# Fitting a minibinder to an RlpA family lipoprotein

How does a small protein hold on to a surface that mixes greasy rings, exposed backbone and charges of both signs? The rings invite burial, but any polar group covered along with them needs a partner to replace the water it loses. That was the problem posed by our target, a septal ring lytic transglycosylase RlpA family lipoprotein from Nitriliruptoria, or possibly one domain of it.

Target sequence: MPRPGRQDNTGRGGSARVRGRRTACGTVFDPAELTLASRELKCGTRVRITGPTAASVDATVTDWAPAEWTGRRFDLSQATFESIHHLGAGVIDVTVTVRD

The starting binder, 93 residues long: SLKALVSSILTRKTKETAAEFAKEEYGVNLSDEQLNKVLAILKPHMDETVESMVKFFEVNGGSEEVVENAIDGFIAKDHEEPIEDAVDIVLAQ

Predicted structure:
């Protein structure tokens, strides 16, 4: 059973822990930025993410995550997730399309 | 090698996290034998993660600092709970 809020790259977002954390791409994680983590996409890749309601948002790959055993394919920042779905859903199905 | 770098940093930080958890939660200092048992329980997840990170850094580049940062993030996001579970298993023995 997925935990609410697991859609963000840092979980809860906004805490003092998050301010100092650098990503696998060498950026500083900010839950308010439109970002996602991927095991497979190159750092800096621009993508369009479409959620179950057909709402979409553009975001940038900035991190390695999630671990394969989690069953998730991407972790979305809080801002990215909120752009396409309400937070109460926890884990959502998305379509990710690489952009030029 | 990149695999050796990732594996060594992940192993060290996993041991550190396990030891810190055991001390903070239970007031226990894990022996080297107990730490090795924790690592043995975690080995499948750790091996899978090392493989995945190596592939990622082969494409994106990775200094030691970047690798450490990625592993810190992995521990915080996905690995800490499995570590805590493994410590609990070992201490129950």
């Amino acid at each position: 059973m997925p935990r609410p809020g697991r859609q963000d790259n840092t979980g809860r977002g906004g805490s003092a822990r998050v301010r100092g954390r650098r990503t696998a791409c060498g950026t500083v994680f900010d839950p308010a930025e439109l970002t996602l983590a991927s095991r497979e996409l190159k750092c800096g890749t621009r993508v369009r993410i479409t959620g179950p309601t057909a709402a979409s948002v553009d975001a940038t790959v900035t991190d390695w995550a999630p671990a394969e055993w989690t069953g998730r394919r991407f972790d979305l920042s809080q801002a990215t997730f909120e752009s396409i779905h309400h937070l109460g859903a926890g884990v959502i199905d998305v379509t990710v399309t690489v952009r030029d | 090698s990149l695999k050796a770098l990732v594996s060594s940093i992940l192993t060290r930080k996993t041991k550190e996290t396990a030891a810190e958890f055991a001390k903070e939660e239970y007031g226990v200092n894990l022996s080297d034998e107990q730490l090795n048992k924790v690592l043995a329980i975690l080995k499948p997840h750790m091996d899978e993660t090392v493989e995945s990170m190596v592939k990622f850094f082969e494409v994106n580049g990775g200094s030691e600092e970047v690798v450490e940062n990625a592993i810190d993030g992995f521990i915080a996001k996905d690995h800490e709970e499995p570590i805590e579970d493994a410590v609990d298993i070992v201490l129950a023995q």

Every structure and outcome here was computed, and none rests on a binding measurement.

At the start, the binder's second helix lay against the target's Trp64, Trp69, Ala24, Lys42 and Cys43, while its third ran past the target's Arg22 and Ala24 toward Ala67 and Arg72. Each trial mutated the best design so far, the parent, and was compared with it.

## 1. T49Q

We begin with T49Q, which scored far below the parent. The binder's Thr49 had rested against the target's Trp64, and with glutamine the model found no reliable binding arrangement. A longer, polar side chain may have been hard to accommodate beside that ring.

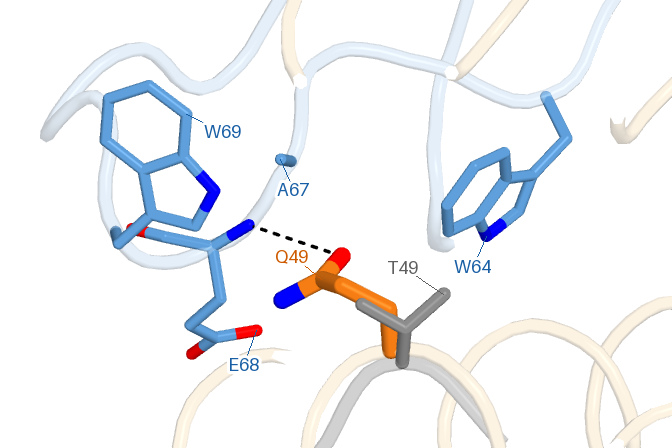
T49Q near the target's Trp64 and Trp69, with the old side chain gray, the new one orange and target residues blue. Dashes in these pictures mark polar contacts in a single prediction; only those that persist from model to model count as bonds in the text.

## 2. K77N/H79M

K77N/H79M scored about level with the parent and was not kept. Binder position 77 traded a salt bridge with the target's Asp8 for a hydrogen bond to the backbone of its Ala16. Met79 leaned on the target's Trp69, which histidine had only grazed. These changes may have cancelled, or may each have mattered little.

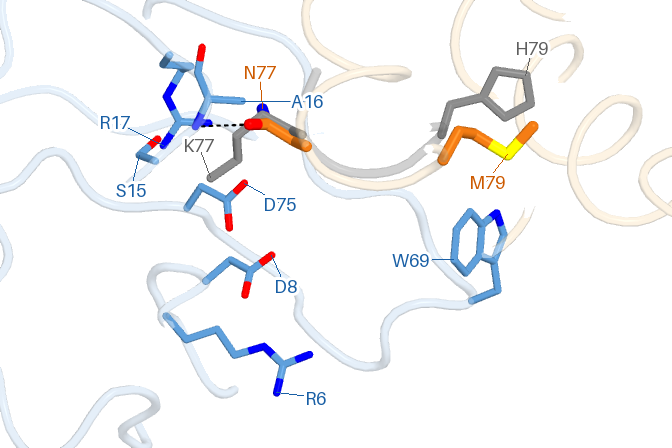
K77N/H79M with the target's Asp8, Ala16 and Trp69.

## 3. M53Y/A70L

By the model, M53Y/A70L was far less likely to bind. The binder's Met53 had touched the target's Trp64, and its Ala70 the target's Ala24; the mutant could not be placed with confidence. Both replacements were bulkier, so crowding was plausible, though we cannot say at which position.

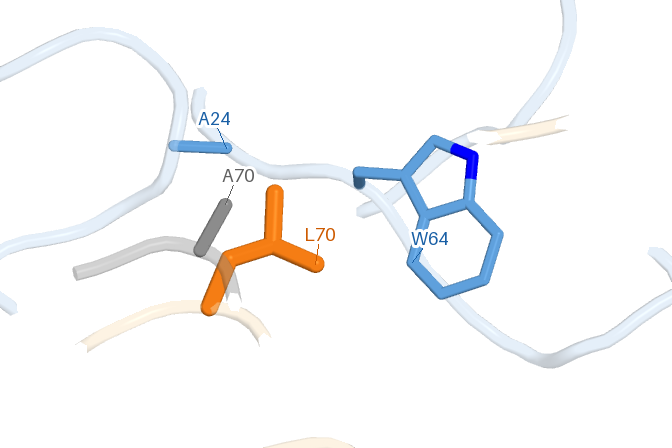
A70L with the target's Ala24 and Trp64.

## 4. V66K/P82L

V66K/P82L was superior by the score and became the parent. Lys66 kept valine's contact with the target's Ala24, while Leu82 settled against the target's Trp69, which proline had scarcely reached. The binder's Asn69 also gained contact with the target's Thr23, including a hydrogen bond to its backbone, although the binder's Lys77 now sat near the target's like-charged Arg21. Covering a tryptophan with leucine made chemical sense, but the two mutations shared the credit.

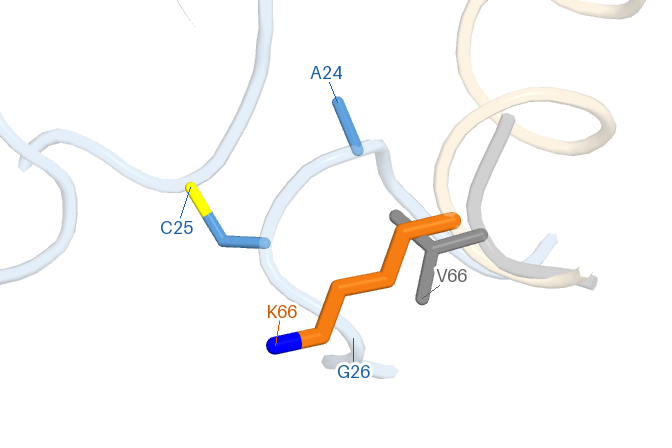
V66K beside the target's Ala24, Cys25 and Gly26.

## 5. N69R/L82I

Next came N69R/L82I, which scored far below its parent. The binder's Asn69 had made hydrogen bonds with the backbone at the target's Arg21 and Thr23. Arginine lost these and brought a positive charge close to the target's Arg22. Ile82 still met the target's Trp69, so suspicion fell mainly on the arginine, without proof.

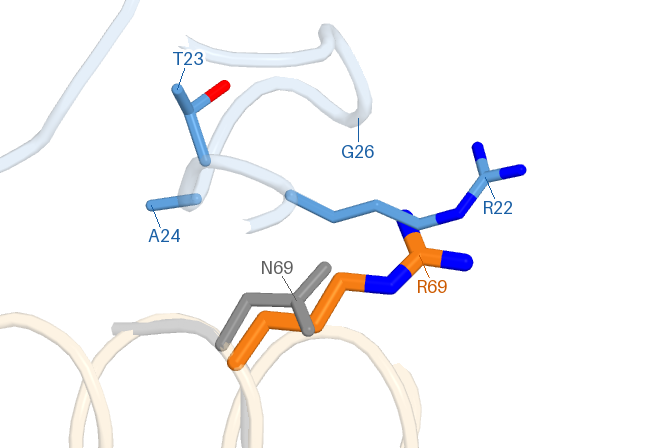
N69R with the target's Arg22 and Thr23.

## 6. F56Y/A70E

F56Y/A70E was far inferior by the score, with no trustworthy arrangement of the complex. The binder's Phe56 had nestled among the target's Ala24, Cys43, Asp63 and Trp64, and its Ala70 had also touched Ala24. An added hydroxyl or carboxylate could have been costly to bury there, and either might explain the result.

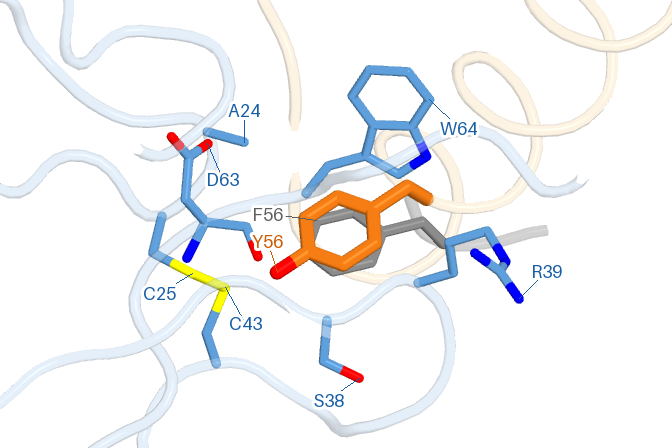
F56Y among the target's Ala24, Cys43, Asp63 and Trp64.

## 7. A70G

A70G made the binder more likely to bind, by the model, and was carried forward alongside V66K/P82L. Notice that it removed contact: alanine had pressed against the target's Ala24, whereas glycine hardly touched it. Glycine also usually destabilizes a helix. Perhaps losing the methyl group let the helix sit more comfortably against the target, but the contacts alone did not explain the gain.

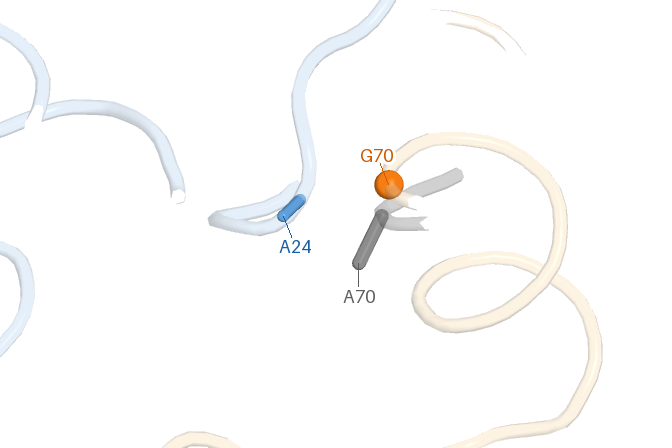
A70G opposite the target's Ala24.

## 8. G73L

One helical turn along, G73L scored below the new parent. The binder's Gly73 had just brushed the target's Arg21, and leucine reached the target's Val18, Arg21 and Thr23. Meanwhile the binder's Asp78 lost contact with the target's Ala67 and approached its like-charged Asp75. The added bulk seemed to buy local contact at the expense of the fit farther along.

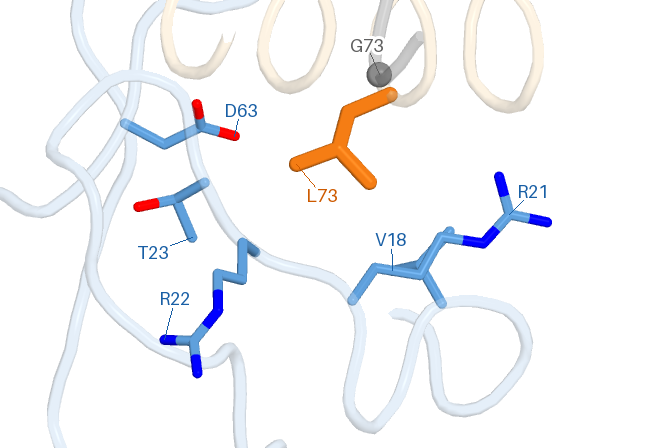
G73L with the target's Val18, Arg21 and Thr23.

## 9. F57K/E81S

With F57K/E81S, the score fell far below the parent's. The binder's Phe57 had covered the target's Ala24, but lysine found no lasting partner; position 81 had none before or after. The binder's Asn60 also lost contact with the target's Lys42, and its Asp78 let go of the target's Ala67. Removing the aromatic ring was the likelier cause, though it was not tested alone.

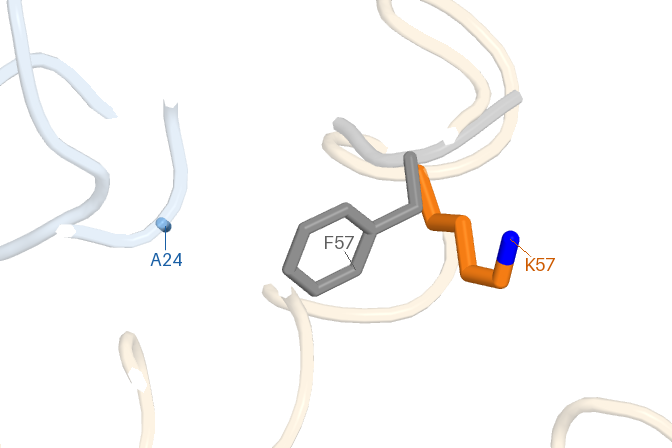
F57K near the target's Ala24.

## 10. V59I/L82V

V59I/L82V proved inferior by the score. Ile59 still touched the target's Lys42, and Val82 the target's Trp69. The losses lay elsewhere: the binder's Lys66 left the target's Ala24, and its Asn69 lost the hydrogen bond to the target's Thr23. Even conservative swaps could apparently disturb distant contacts, though neither was singled out.

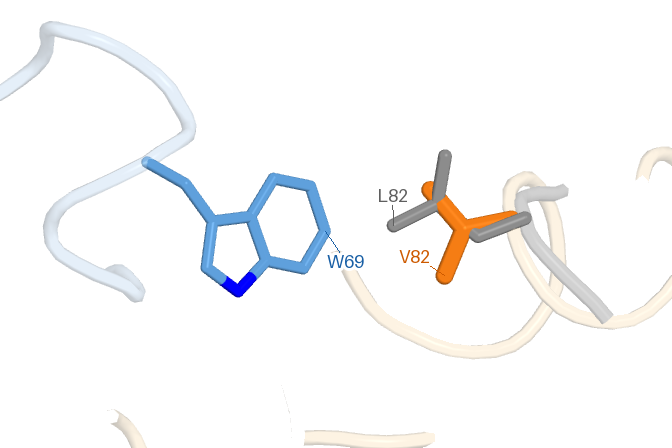
L82V beside the target's Trp69.

## 11. H45L

The model rated H45L less likely to bind. Histidine and leucine both lay against the target's Trp69, so the contacts offered no clear explanation. Possibly histidine's flat, polar ring suited that spot better than a branched hydrocarbon.

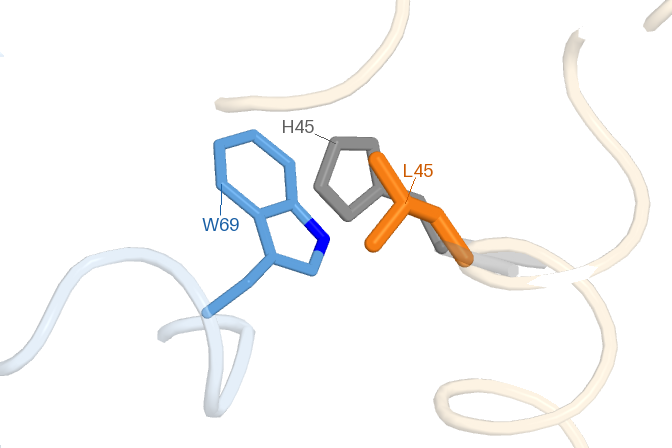
H45L beside the target's Trp69.

## 12. K66N

K66N scored below the parent. By now the binder's Lys66 stretched across the target's Ala24, Cys25 and Gly26, whereas asparagine reached only Ala24. The hydrogen bond from the binder's Asn69 to the target's Thr23 disappeared too. This suggested that lysine's long hydrocarbon stem was useful, quite apart from its charge.

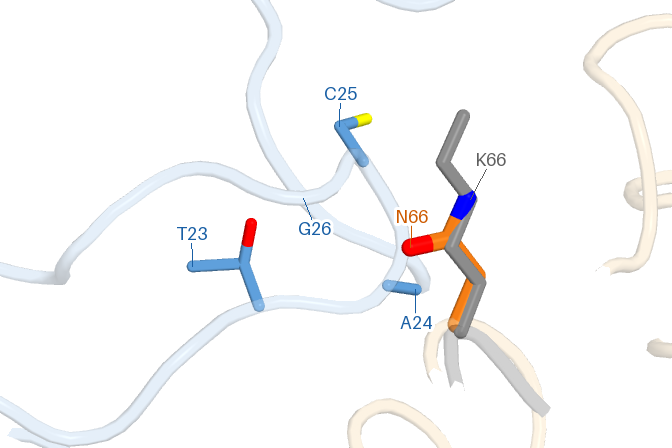
K66N with the target's Thr23, Ala24, Cys25 and Gly26.

## 13. A76Q/K77D

For A76Q/K77D the score was essentially unchanged, and the parent stayed. Gln76 only skimmed the target's Arg21, where alanine had made no steady contact. At binder position 77, lysine near the target's Arg21 gave way to aspartate near the target's Asp75, plausibly exchanging one repulsion for another.

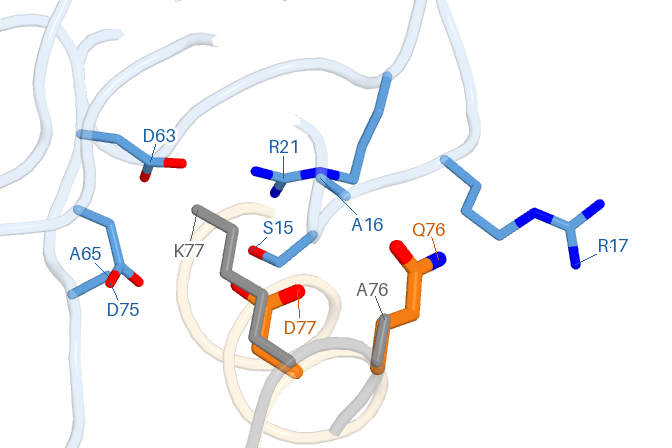
A76Q/K77D with the target's Arg21 and Asp75.

## 14. K77D

K77D alone also scored on a par with the parent and was set aside. This time the aspartate formed a salt bridge with the target's Arg17, while still lying near the target's Asp75. With both charges nearby, and probably plenty of water, reversing the binder's charge may have offered little net benefit.

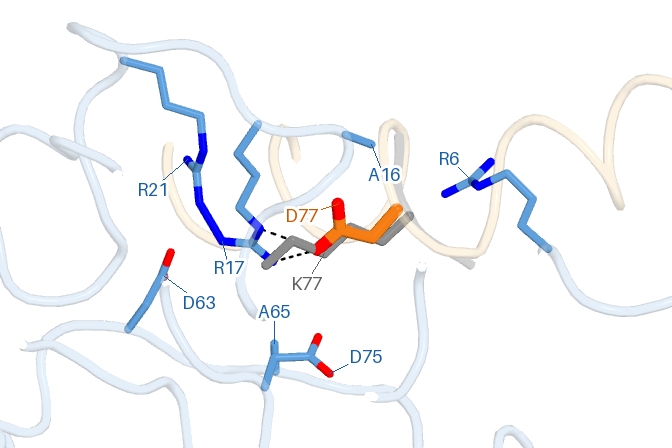
K77D with the target's Arg17, Arg21 and Asp75.

## 15. G70E

G70E left the design far less likely to bind, by the model. Where glycine had barely met the target's Ala24, glutamate lay against it, hydrogen-bonded to its backbone and formed a salt bridge with the target's Arg21. That sounds attractive, but it also approached the target's Asp63, and the whole binder shifted. The binder's Lys66 lost the target's Ala24 and Cys25, and its Asn69 lost the target's Arg22. Together with trials 3, 6 and 7, this suggested very little room at position 70.

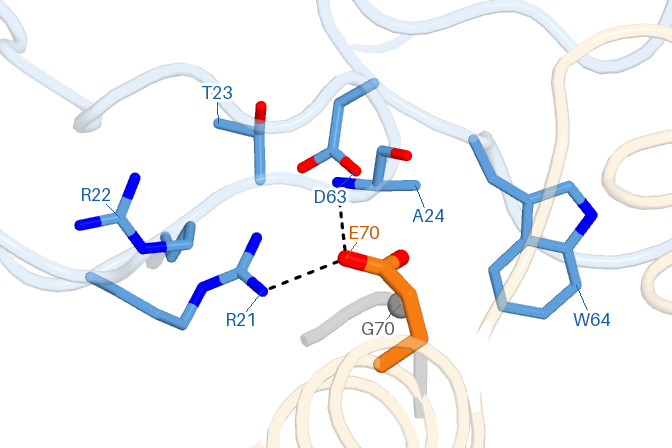
G70E among the target's Arg21, Ala24 and Asp63.

## 16. N69Y/K77Y

N69Y/K77Y was inferior to the parent by the score. Tyr69 stayed against the target's Arg22 and Thr23 but lacked asparagine's hydrogen bond to the backbone. Tyr77 escaped lysine's repulsion with the target's Arg21, and touched and hydrogen-bonded to the target's Arg17. The binder's Lys66, however, slipped off the target's Ala24. Since other changes at 77 had been neutral, position 69 was the likelier source of the decline.

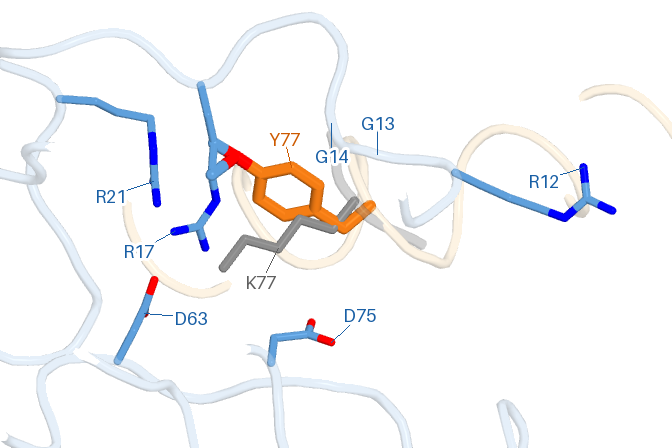
N69Y/K77Y, showing the K77Y mutation near the target's Arg17 and Arg21.

## What this target wants from a binder

The best design came from trial 7 and carried V66K/A70G/P82L. It scored far above the start, and its interface was predicted with confidence.

Final sequence: SLKALVSSILTRKTKETAAEFAKEEYGVNLSDEQLNKVLAILKPHMDETVESMVKFFEVNGGSEEKVENGIDGFIAKDHEELIEDAVDIVLAQ

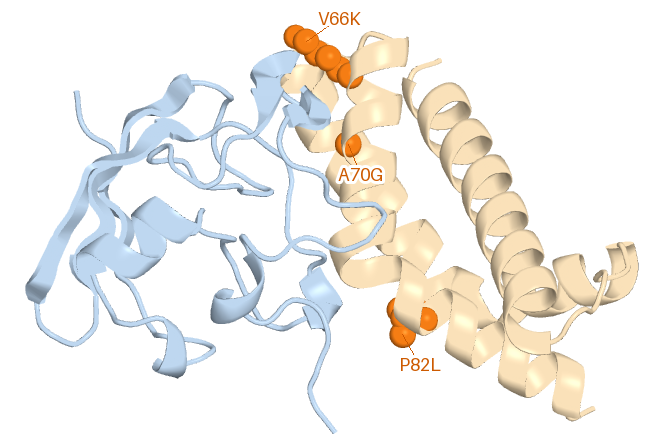
The final complex, with the target pale blue, the binder pale orange and side chains that differ from the start as orange spheres.

So what did the predictions favor? First, they favored a largely nonpolar cover for the target's tryptophans. The binder's Thr49, Ser52, Met53, Phe56 and Phe74 surrounded Trp64, with Ser52 supplying a hydrogen bond, while its His45, Phe74 and Leu82 met Trp69. Compact threonine was preferred to glutamine at 49, and histidine to leucine at 45.

Second, they favored a close fit around the target's Ala24: the binder's phenylalanines at 56 and 57, a long side chain at 66, and glycine at 70 and 73. The evidence for the phenylalanines came only from paired mutations.

Third, the best design held the target's backbone with short polar side chains, the binder's Asn60, Asn69 and Asp78 bonding to Cys43, Thr23 and Ala67 respectively. Asp78 also formed a salt bridge with the target's Arg72. Of these positions only 69 was varied, and never alone.

The predictions were largely indifferent to charge at binder position 77. They argued against bulk at 70 and 73, against larger or more polar replacements facing the target's Trp64, and against new contacts that came at the cost of the existing fit.